Engineer: The target is a DUF1933 domain-containing protein from Rahnella.

Target sequence: LITIFFNYHEESEWVNVKEKMKSVDDEISYIESNIFKIAYSGAINERINFSDDKESVLLGYITDNDFVHLKNILNVKNEQMSKCEILKMLVRKHGYQSLSLLSGSFCFIDYNNNTKSVTVIRDRIGLVTLFACKAGNGWVYSSRIKFLLELS

Starting minibinder: MIIKILQYENILVISEYEYEDEPPIGLYAMKGDKFREFSDEEIEEIMSVRDQFEDNDEFTEYVGSYLN

Analyst: Every structure and outcome here is a computed prediction, with no experimental measurement behind it.

Engineer: Binder Asn56, in the second helix, hydrogen-bonds to the backbone of target Thr115. Does Asn56Asp bind more tightly or more loosely than the starting design?

Analyst: More loosely, by prediction. Asp56 only grazes Thr115, probably because a carboxylate cannot donate a hydrogen bond as the amide can. Binder Asp57 also loses its salt bridge to target Lys116, and binder Ile5 leaves target Tyr141.

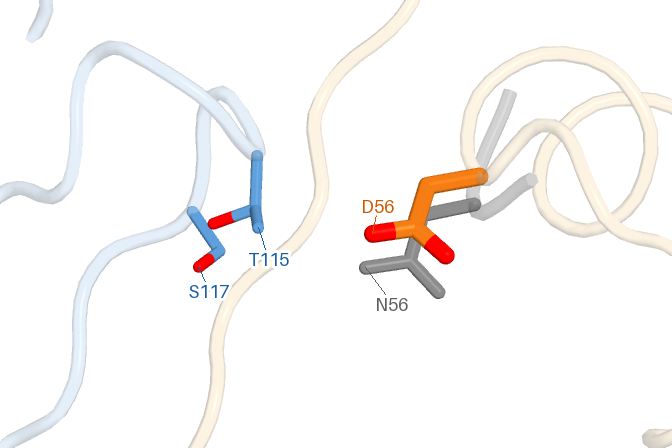
Asn56Asp beside target Thr115 and Ser117, with the old side chain gray, the new one orange and target residues blue. Here and below, any dashes link polar atoms that lie close in one sampled model; the text counts only contacts that most of the models share.

Engineer: Binder loop residue Glu20 rests against target Tyr96 and makes a backbone hydrogen bond to target Gln97. Would you keep Glu20Asp or drop it?

Analyst: Either way; predicted binding hardly shifts, although the shorter aspartate keeps little contact with either residue. The starting sequence remains the working design.

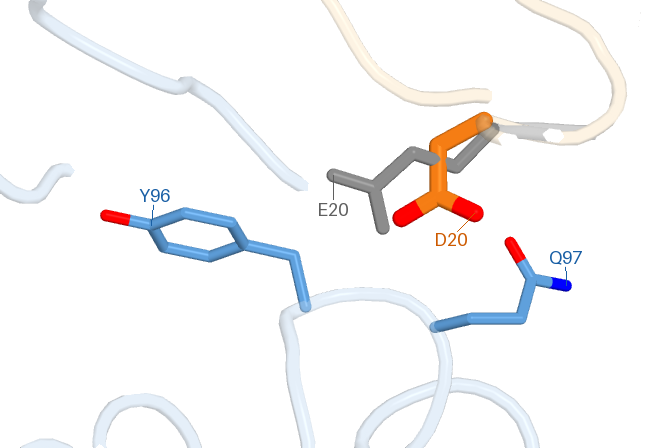
Glu20Asp beside target Tyr96 and Gln97.

Engineer: Binder Ile3, in the first strand, pairs backbone to backbone with target Val120. Should I expect Ile3Met to leave binding intact or change it?

Analyst: Expect a change for the worse. Methionine keeps the pairing and leans on target Tyr141, so the contacts don't explain the loss.

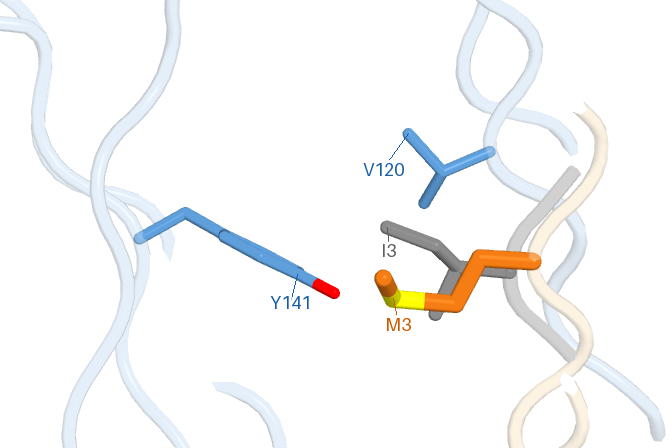
Ile3Met beside target Val120 and Tyr141.

Engineer: Binder Glu9, in a loop, just brushes target His9. Verdict on Glu9Ile?

Analyst: Strongly detrimental in the prediction, with no reliable placement of the binder. This loop may need a polar residue to hold its shape.

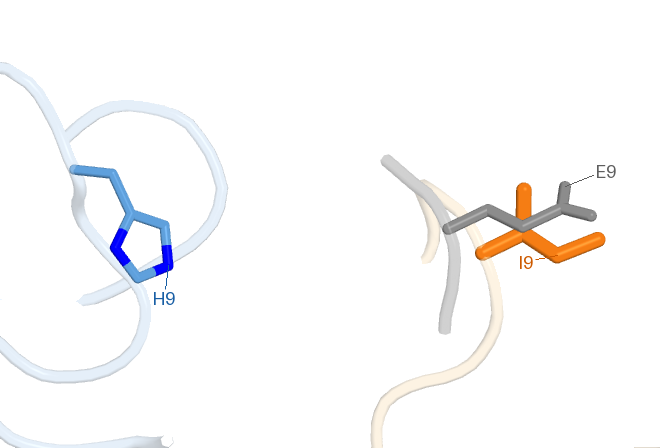
Glu9Ile beside target His9.

Engineer: Glu9Asp/Leu12Met/Met30Trp alters that loop and two strands. Binder Leu12 touches target Trp139, while binder Met30 covers target Lys134, Asn137, Gly138 and Trp139. Stronger or weaker?

Analyst: Weaker, as modelled. Binder Asp9 has no lasting contact, Met12 adds target Gly138, and Trp30 retains only target Lys134 and Trp139. The rigid indole may follow this surface less well than methionine, but no substitution is isolated.

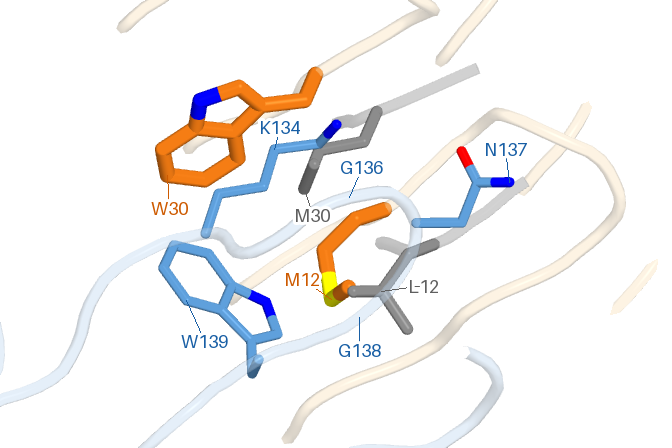
Met30Trp and Leu12Met beside target Lys134, Asn137, Gly138 and Trp139.

Engineer: In the binder's first strand, Ile5 pairs with target Val118 and touches target Tyr141, while Gln7 hydrogen-bonds to target His9. Is Ile5Tyr/Gln7Ile tighter or looser?

Analyst: Far looser, by prediction. Binder Tyr5 keeps the pairing, contacts target Val118, Val120 and Tyr141, and hydrogen-bonds to the last. Binder Ile7 trades the His9 bond for contact with target Tyr8. Crowding at position 5 or lost polarity at 7 could outweigh the added contacts.

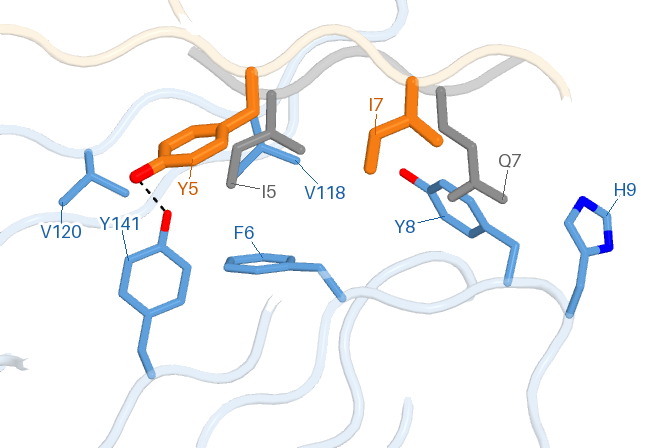
Ile5Tyr/Gln7Ile beside target Tyr8, His9, Val118, Val120 and Tyr141.

Engineer: Ile3Asp/Gln7Phe/Gly32Ser replaces the binder's partners for target Val120 and His9, plus a loop glycine that skims target Asn137. Keep or drop?

Analyst: Drop it; predicted binding suffers badly. No dependable bound arrangement emerges, and the blame cannot be divided among the three.

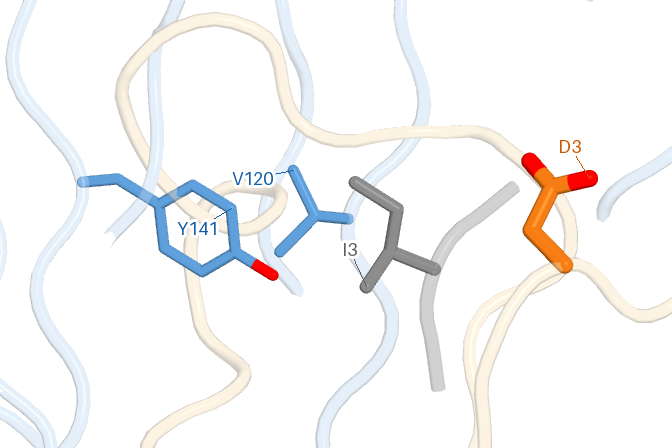
Ile3Asp, laid onto the earlier design's pose, beside target Val120 and Tyr141.

Engineer: Binder Gln7 bonds to target His9, and binder Ile14, in the second strand, lies against target Trp139. Does Gln7Leu/Ile14Phe leave binding intact?

Analyst: It changes predicted binding for the worse. Binder Leu7 contacts target Tyr8 and Ile35, and Phe14 stays on Trp139, but binder Lys4 and Ile5 lose their packing against target Thr119 and Tyr141. The missing hydrogen bond or the bulkier ring may unsettle the first strand.

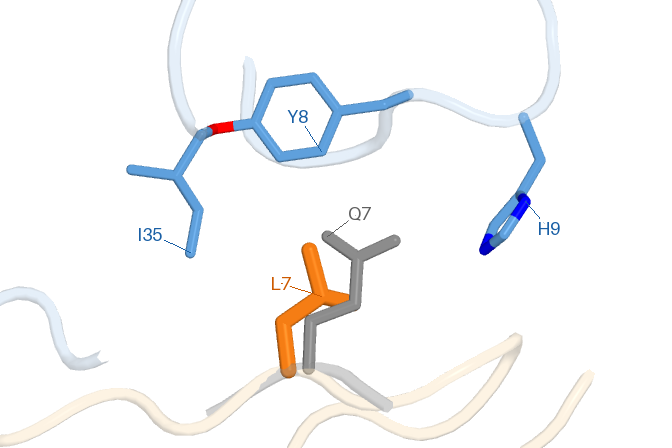
Gln7Leu beside target Tyr8, His9 and Ile35.

Engineer: Verdict on Gln7Lys alone, replacing that same partner of target His9?

Analyst: Beneficial in the prediction, and it becomes the working design. Lys7 lies along target Asn7 and Tyr8 and hydrogen-bonds to the Asn7 backbone. Lysine probably suits this spot by combining a long hydrocarbon stem with a hydrogen-bonding tip. Binder Ile5 shifts its packing from target Tyr141 to Val118, while binder Asn10 and Leu12 pick up target Tyr8 and Phe6, respectively.

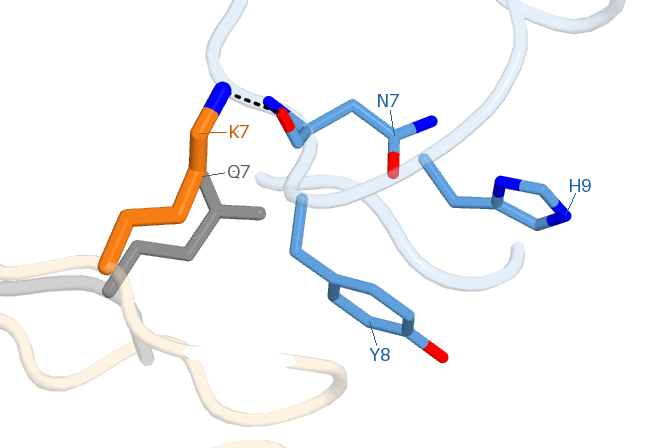
Gln7Lys beside target Asn7, Tyr8 and His9.

Engineer: Ser15Gly/Met47Phe/Arg50Lys changes one binder residue in the second strand and two in the first helix, none in regular contact with the target. Stronger or weaker than the working design?

Analyst: Stronger, as computed, so all three carry forward. The new residues make no lasting target contact either, which suggests an indirect effect through the binder's fold. Binder Tyr28 gains target Trp139, and binder Lys7 moves its bond to the target Tyr8 backbone. Binder Met1 and Asn10 lose target Arg122 and Tyr8, however, so the contacts give no clear explanation.

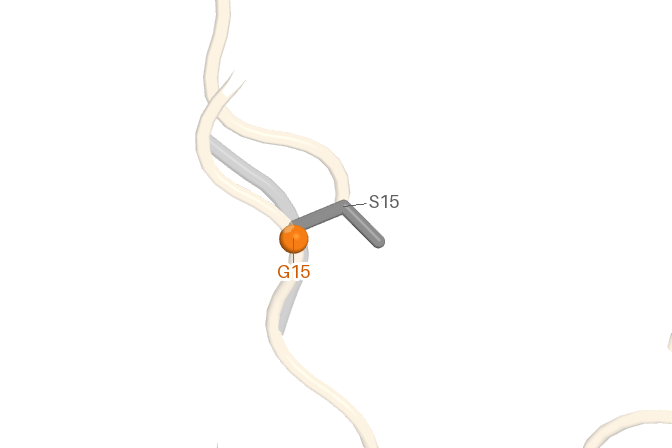
Ser15Gly, with no target residue close enough to be drawn.

Engineer: Binder Ile5 now touches target Phe5 and Val118, and binder loop residue Glu18 grazes target Gln97. Does Ile5Met/Glu18His bind more tightly or more loosely?

Analyst: Neither; it is predicted to bind about as well, and the working design stands. Binder Met5 keeps the backbone pairing and contacts target Phe6 and Val118, while His18 still hardly reaches Gln97. One aliphatic side chain seems able to stand in for the other.

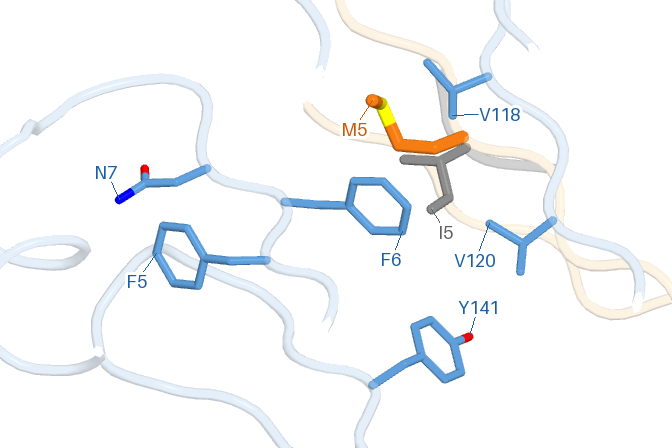
Ile5Met beside target Phe5, Phe6, Val118 and Tyr141.

Engineer: Binder Ile3 pairs with target Val120 and now rests against it and target Tyr141. Binder Asp40, in the first helix, has no regular target partner. Keep or drop Ile3Asp/Asp40Lys?

Analyst: Keep it; predicted binding improves, and both join the working design. Asp3 retains the pairing, forms a salt bridge with target Arg122 and hydrogen-bonds to Tyr141. Binder Met1 also regains its backbone bond to Arg122. Lys40 stays off the interface, so the carboxylate's match to these polar neighbours is the likelier cause, though it isn't isolated. Ile3Asp also appears in the poorly faring Ile3Asp/Gln7Phe/Gly32Ser, so its companions and background evidently matter.

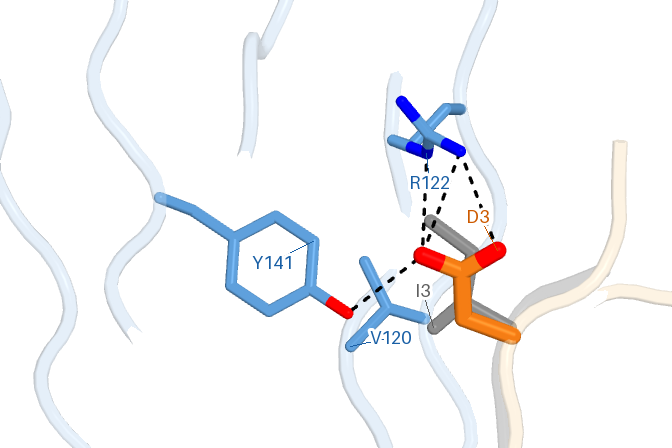
Ile3Asp beside target Val120, Arg122 and Tyr141.

Engineer: Binder Leu12 now sits against target Phe6 and Asn7, and binder Glu18 makes a backbone hydrogen bond to target Gln97. Should I expect Leu12Glu/Glu18Leu to change binding?

Analyst: Yes, it is predicted to get much worse. Glu12 instead hydrogen-bonds to target Tyr8 and touches target Gly138 and Trp139, while Leu18 scarcely meets Gln97. A charge among aromatic residues is plausibly costly, though the lost bond may contribute.

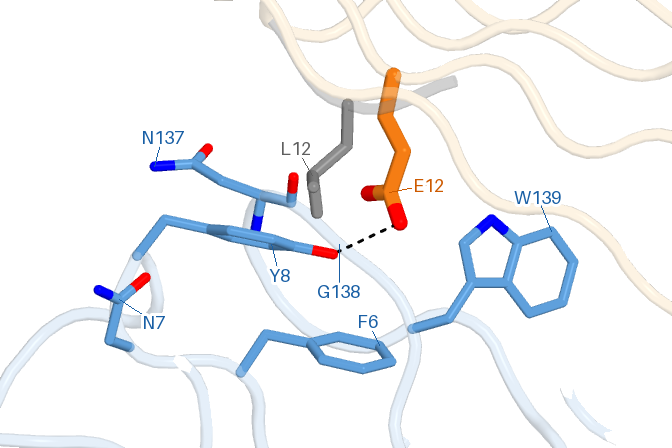
Leu12Glu beside target Phe6, Asn7, Tyr8, Gly138 and Trp139.

Engineer: In the binder's loops, Tyr19 brushes target Gln97, and Asp33 brushes target Tyr8 and Asn137. Verdict on Tyr19Ser/Asp33Asn?

Analyst: Neutral, as modelled, so neither is adopted. Ser19 gains a hydrogen bond to Gln97, and Asn33 stays marginal. The new bond may do little more than replace one with water.

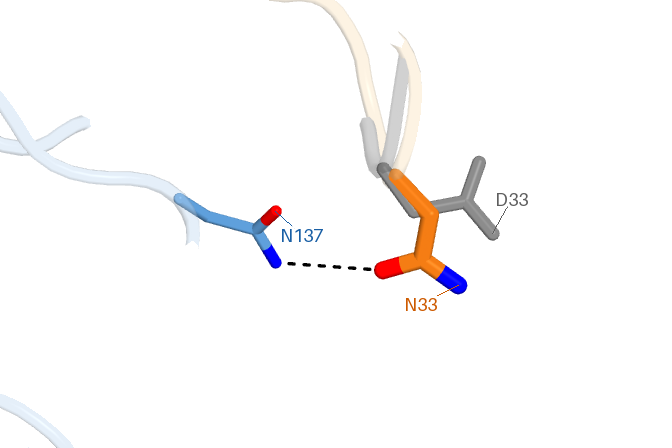
Asp33Asn beside target Asn137.

Engineer: Binder Ile5 now contacts target Phe6 and Tyr141, and binder Ile14 contacts target Trp139. Is Ile5Asp/Ile14Met stronger or weaker?

Analyst: Far weaker in the prediction, which gives no trustworthy position for the binder. Burying a carboxylate against aromatic rings is the likely problem, although Met14 cannot be cleared.

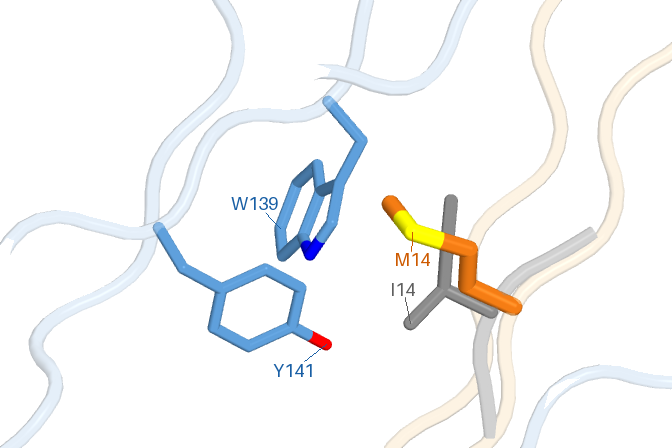
Ile14Met, laid onto the earlier design's pose, beside target Trp139 and Tyr141.

Engineer: Binder Glu20 now lies against target Tyr96 and Gln97 and hydrogen-bonds to their backbones. Is Glu20Arg tighter or looser?

Analyst: Looser, by prediction. Arginine keeps only the packing against Gln97, and binder Lys4 loses its hydrogen bond to target Thr119. Since aspartate is tolerated in the starting design even with little contact, this site may prefer negative charge to positive.

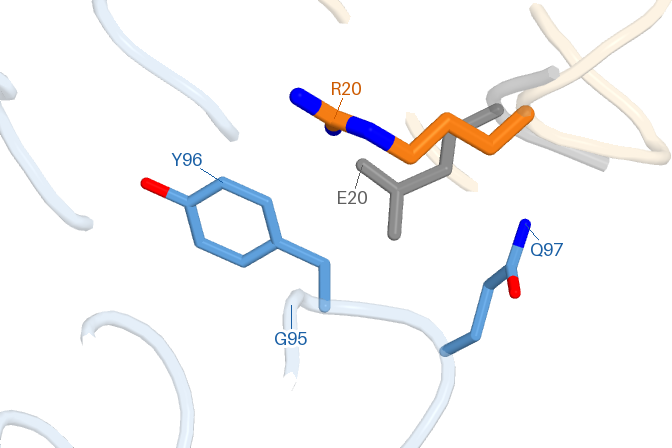
Glu20Arg beside target Gly95, Tyr96 and Gln97.

Engineer: Binder Asp3 engages target Arg122 and Tyr141, while binder Lys7 bonds to the target Asn7 backbone. Keep or drop Asp3Ile/Lys7Leu?

Analyst: Drop it; computed binding suffers. Ile3 still pairs with target Val120 and touches Tyr141, and Leu7 touches target Tyr8, but the salt bridge and side-chain hydrogen bonds are gone. Those polar links probably matter, though their shares cannot be separated.

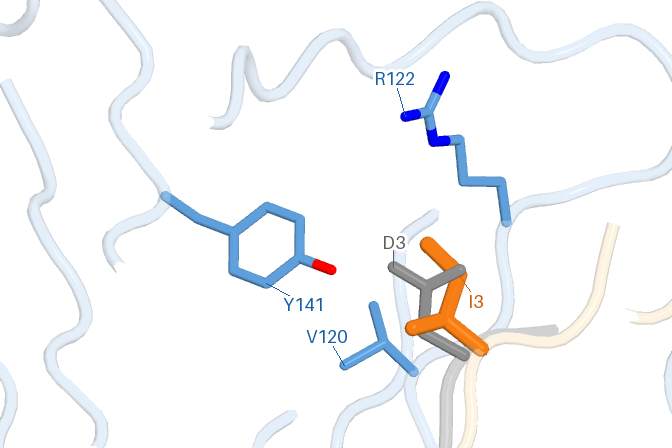
Asp3Ile beside target Val120, Arg122 and Tyr141.

Engineer: Binder Gly32 hydrogen-bonds through its backbone to target Tyr8. Does Gly32Lys leave binding intact or change it?

Analyst: It is expected to leave it intact, and the working design stays. Lys32 contacts target His9 and forms a salt bridge with target Glu10. That gain may be offset by losing the Tyr8 bond and binder Met30's contact with target Trp139.

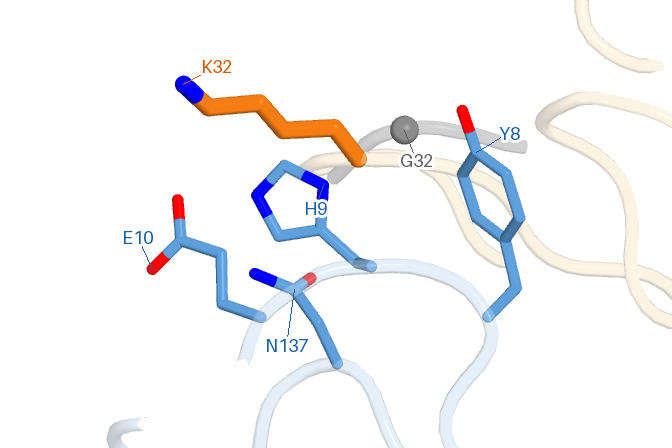
Gly32Lys beside target Tyr8, His9, Glu10 and Asn137.

Engineer: Which design comes out best overall?

Analyst: The one carrying Ile3Asp/Gln7Lys/Ser15Gly/Asp40Lys/Met47Phe/Arg50Lys. It is predicted to bind far better than the start, with a confidently modelled interface.

Final sequence: MIDKILKYENILVIGEYEYEDEPPIGLYAMKGDKFREFSKEEIEEIFSVKDQFEDNDEFTEYVGSYLN

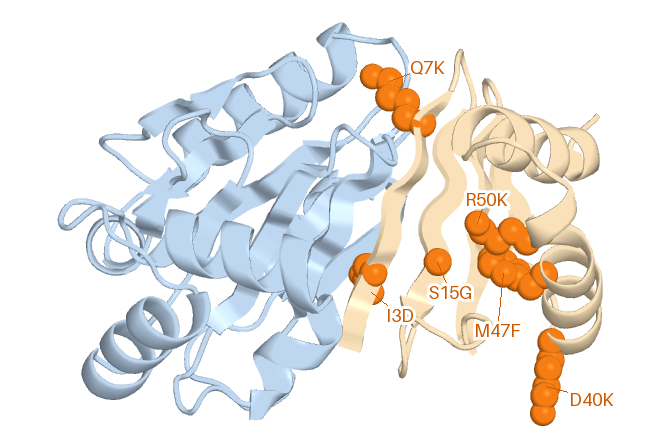
The whole final complex, with the target pale blue, the binder pale orange and side chains that differ from the start as orange spheres.

Engineer: What does this target want from a binder?

Analyst: The predictions favor a first strand whose positions 1, 3 and 5 pair with the backbones of target Arg122, Val120 and Val118. Along it, they favor aspartate at 3 for target Arg122 and Tyr141, isoleucine or methionine at 5 near target Phe6, and lysine at 7 for target Asn7 and Tyr8.

Beside that strand, binder Leu12, Ile14, Tyr28 and Met30 supply hydrophobic cover for target Phe6 and Trp139. An acidic residue is favored at binder position 20, by target Tyr96 and Gln97. So is asparagine at 56 for target Thr115, next to binder Asp57's salt bridge with target Lys116.

The predictions argue against binder Met3, Ile9, Arg20 and Asp56, each unfavorable alone. Less certainly, because they come only in combinations, they also discourage acids at 5 or 12, bulky aromatics at 5, 14 or 30, and purely hydrophobic side chains at 7.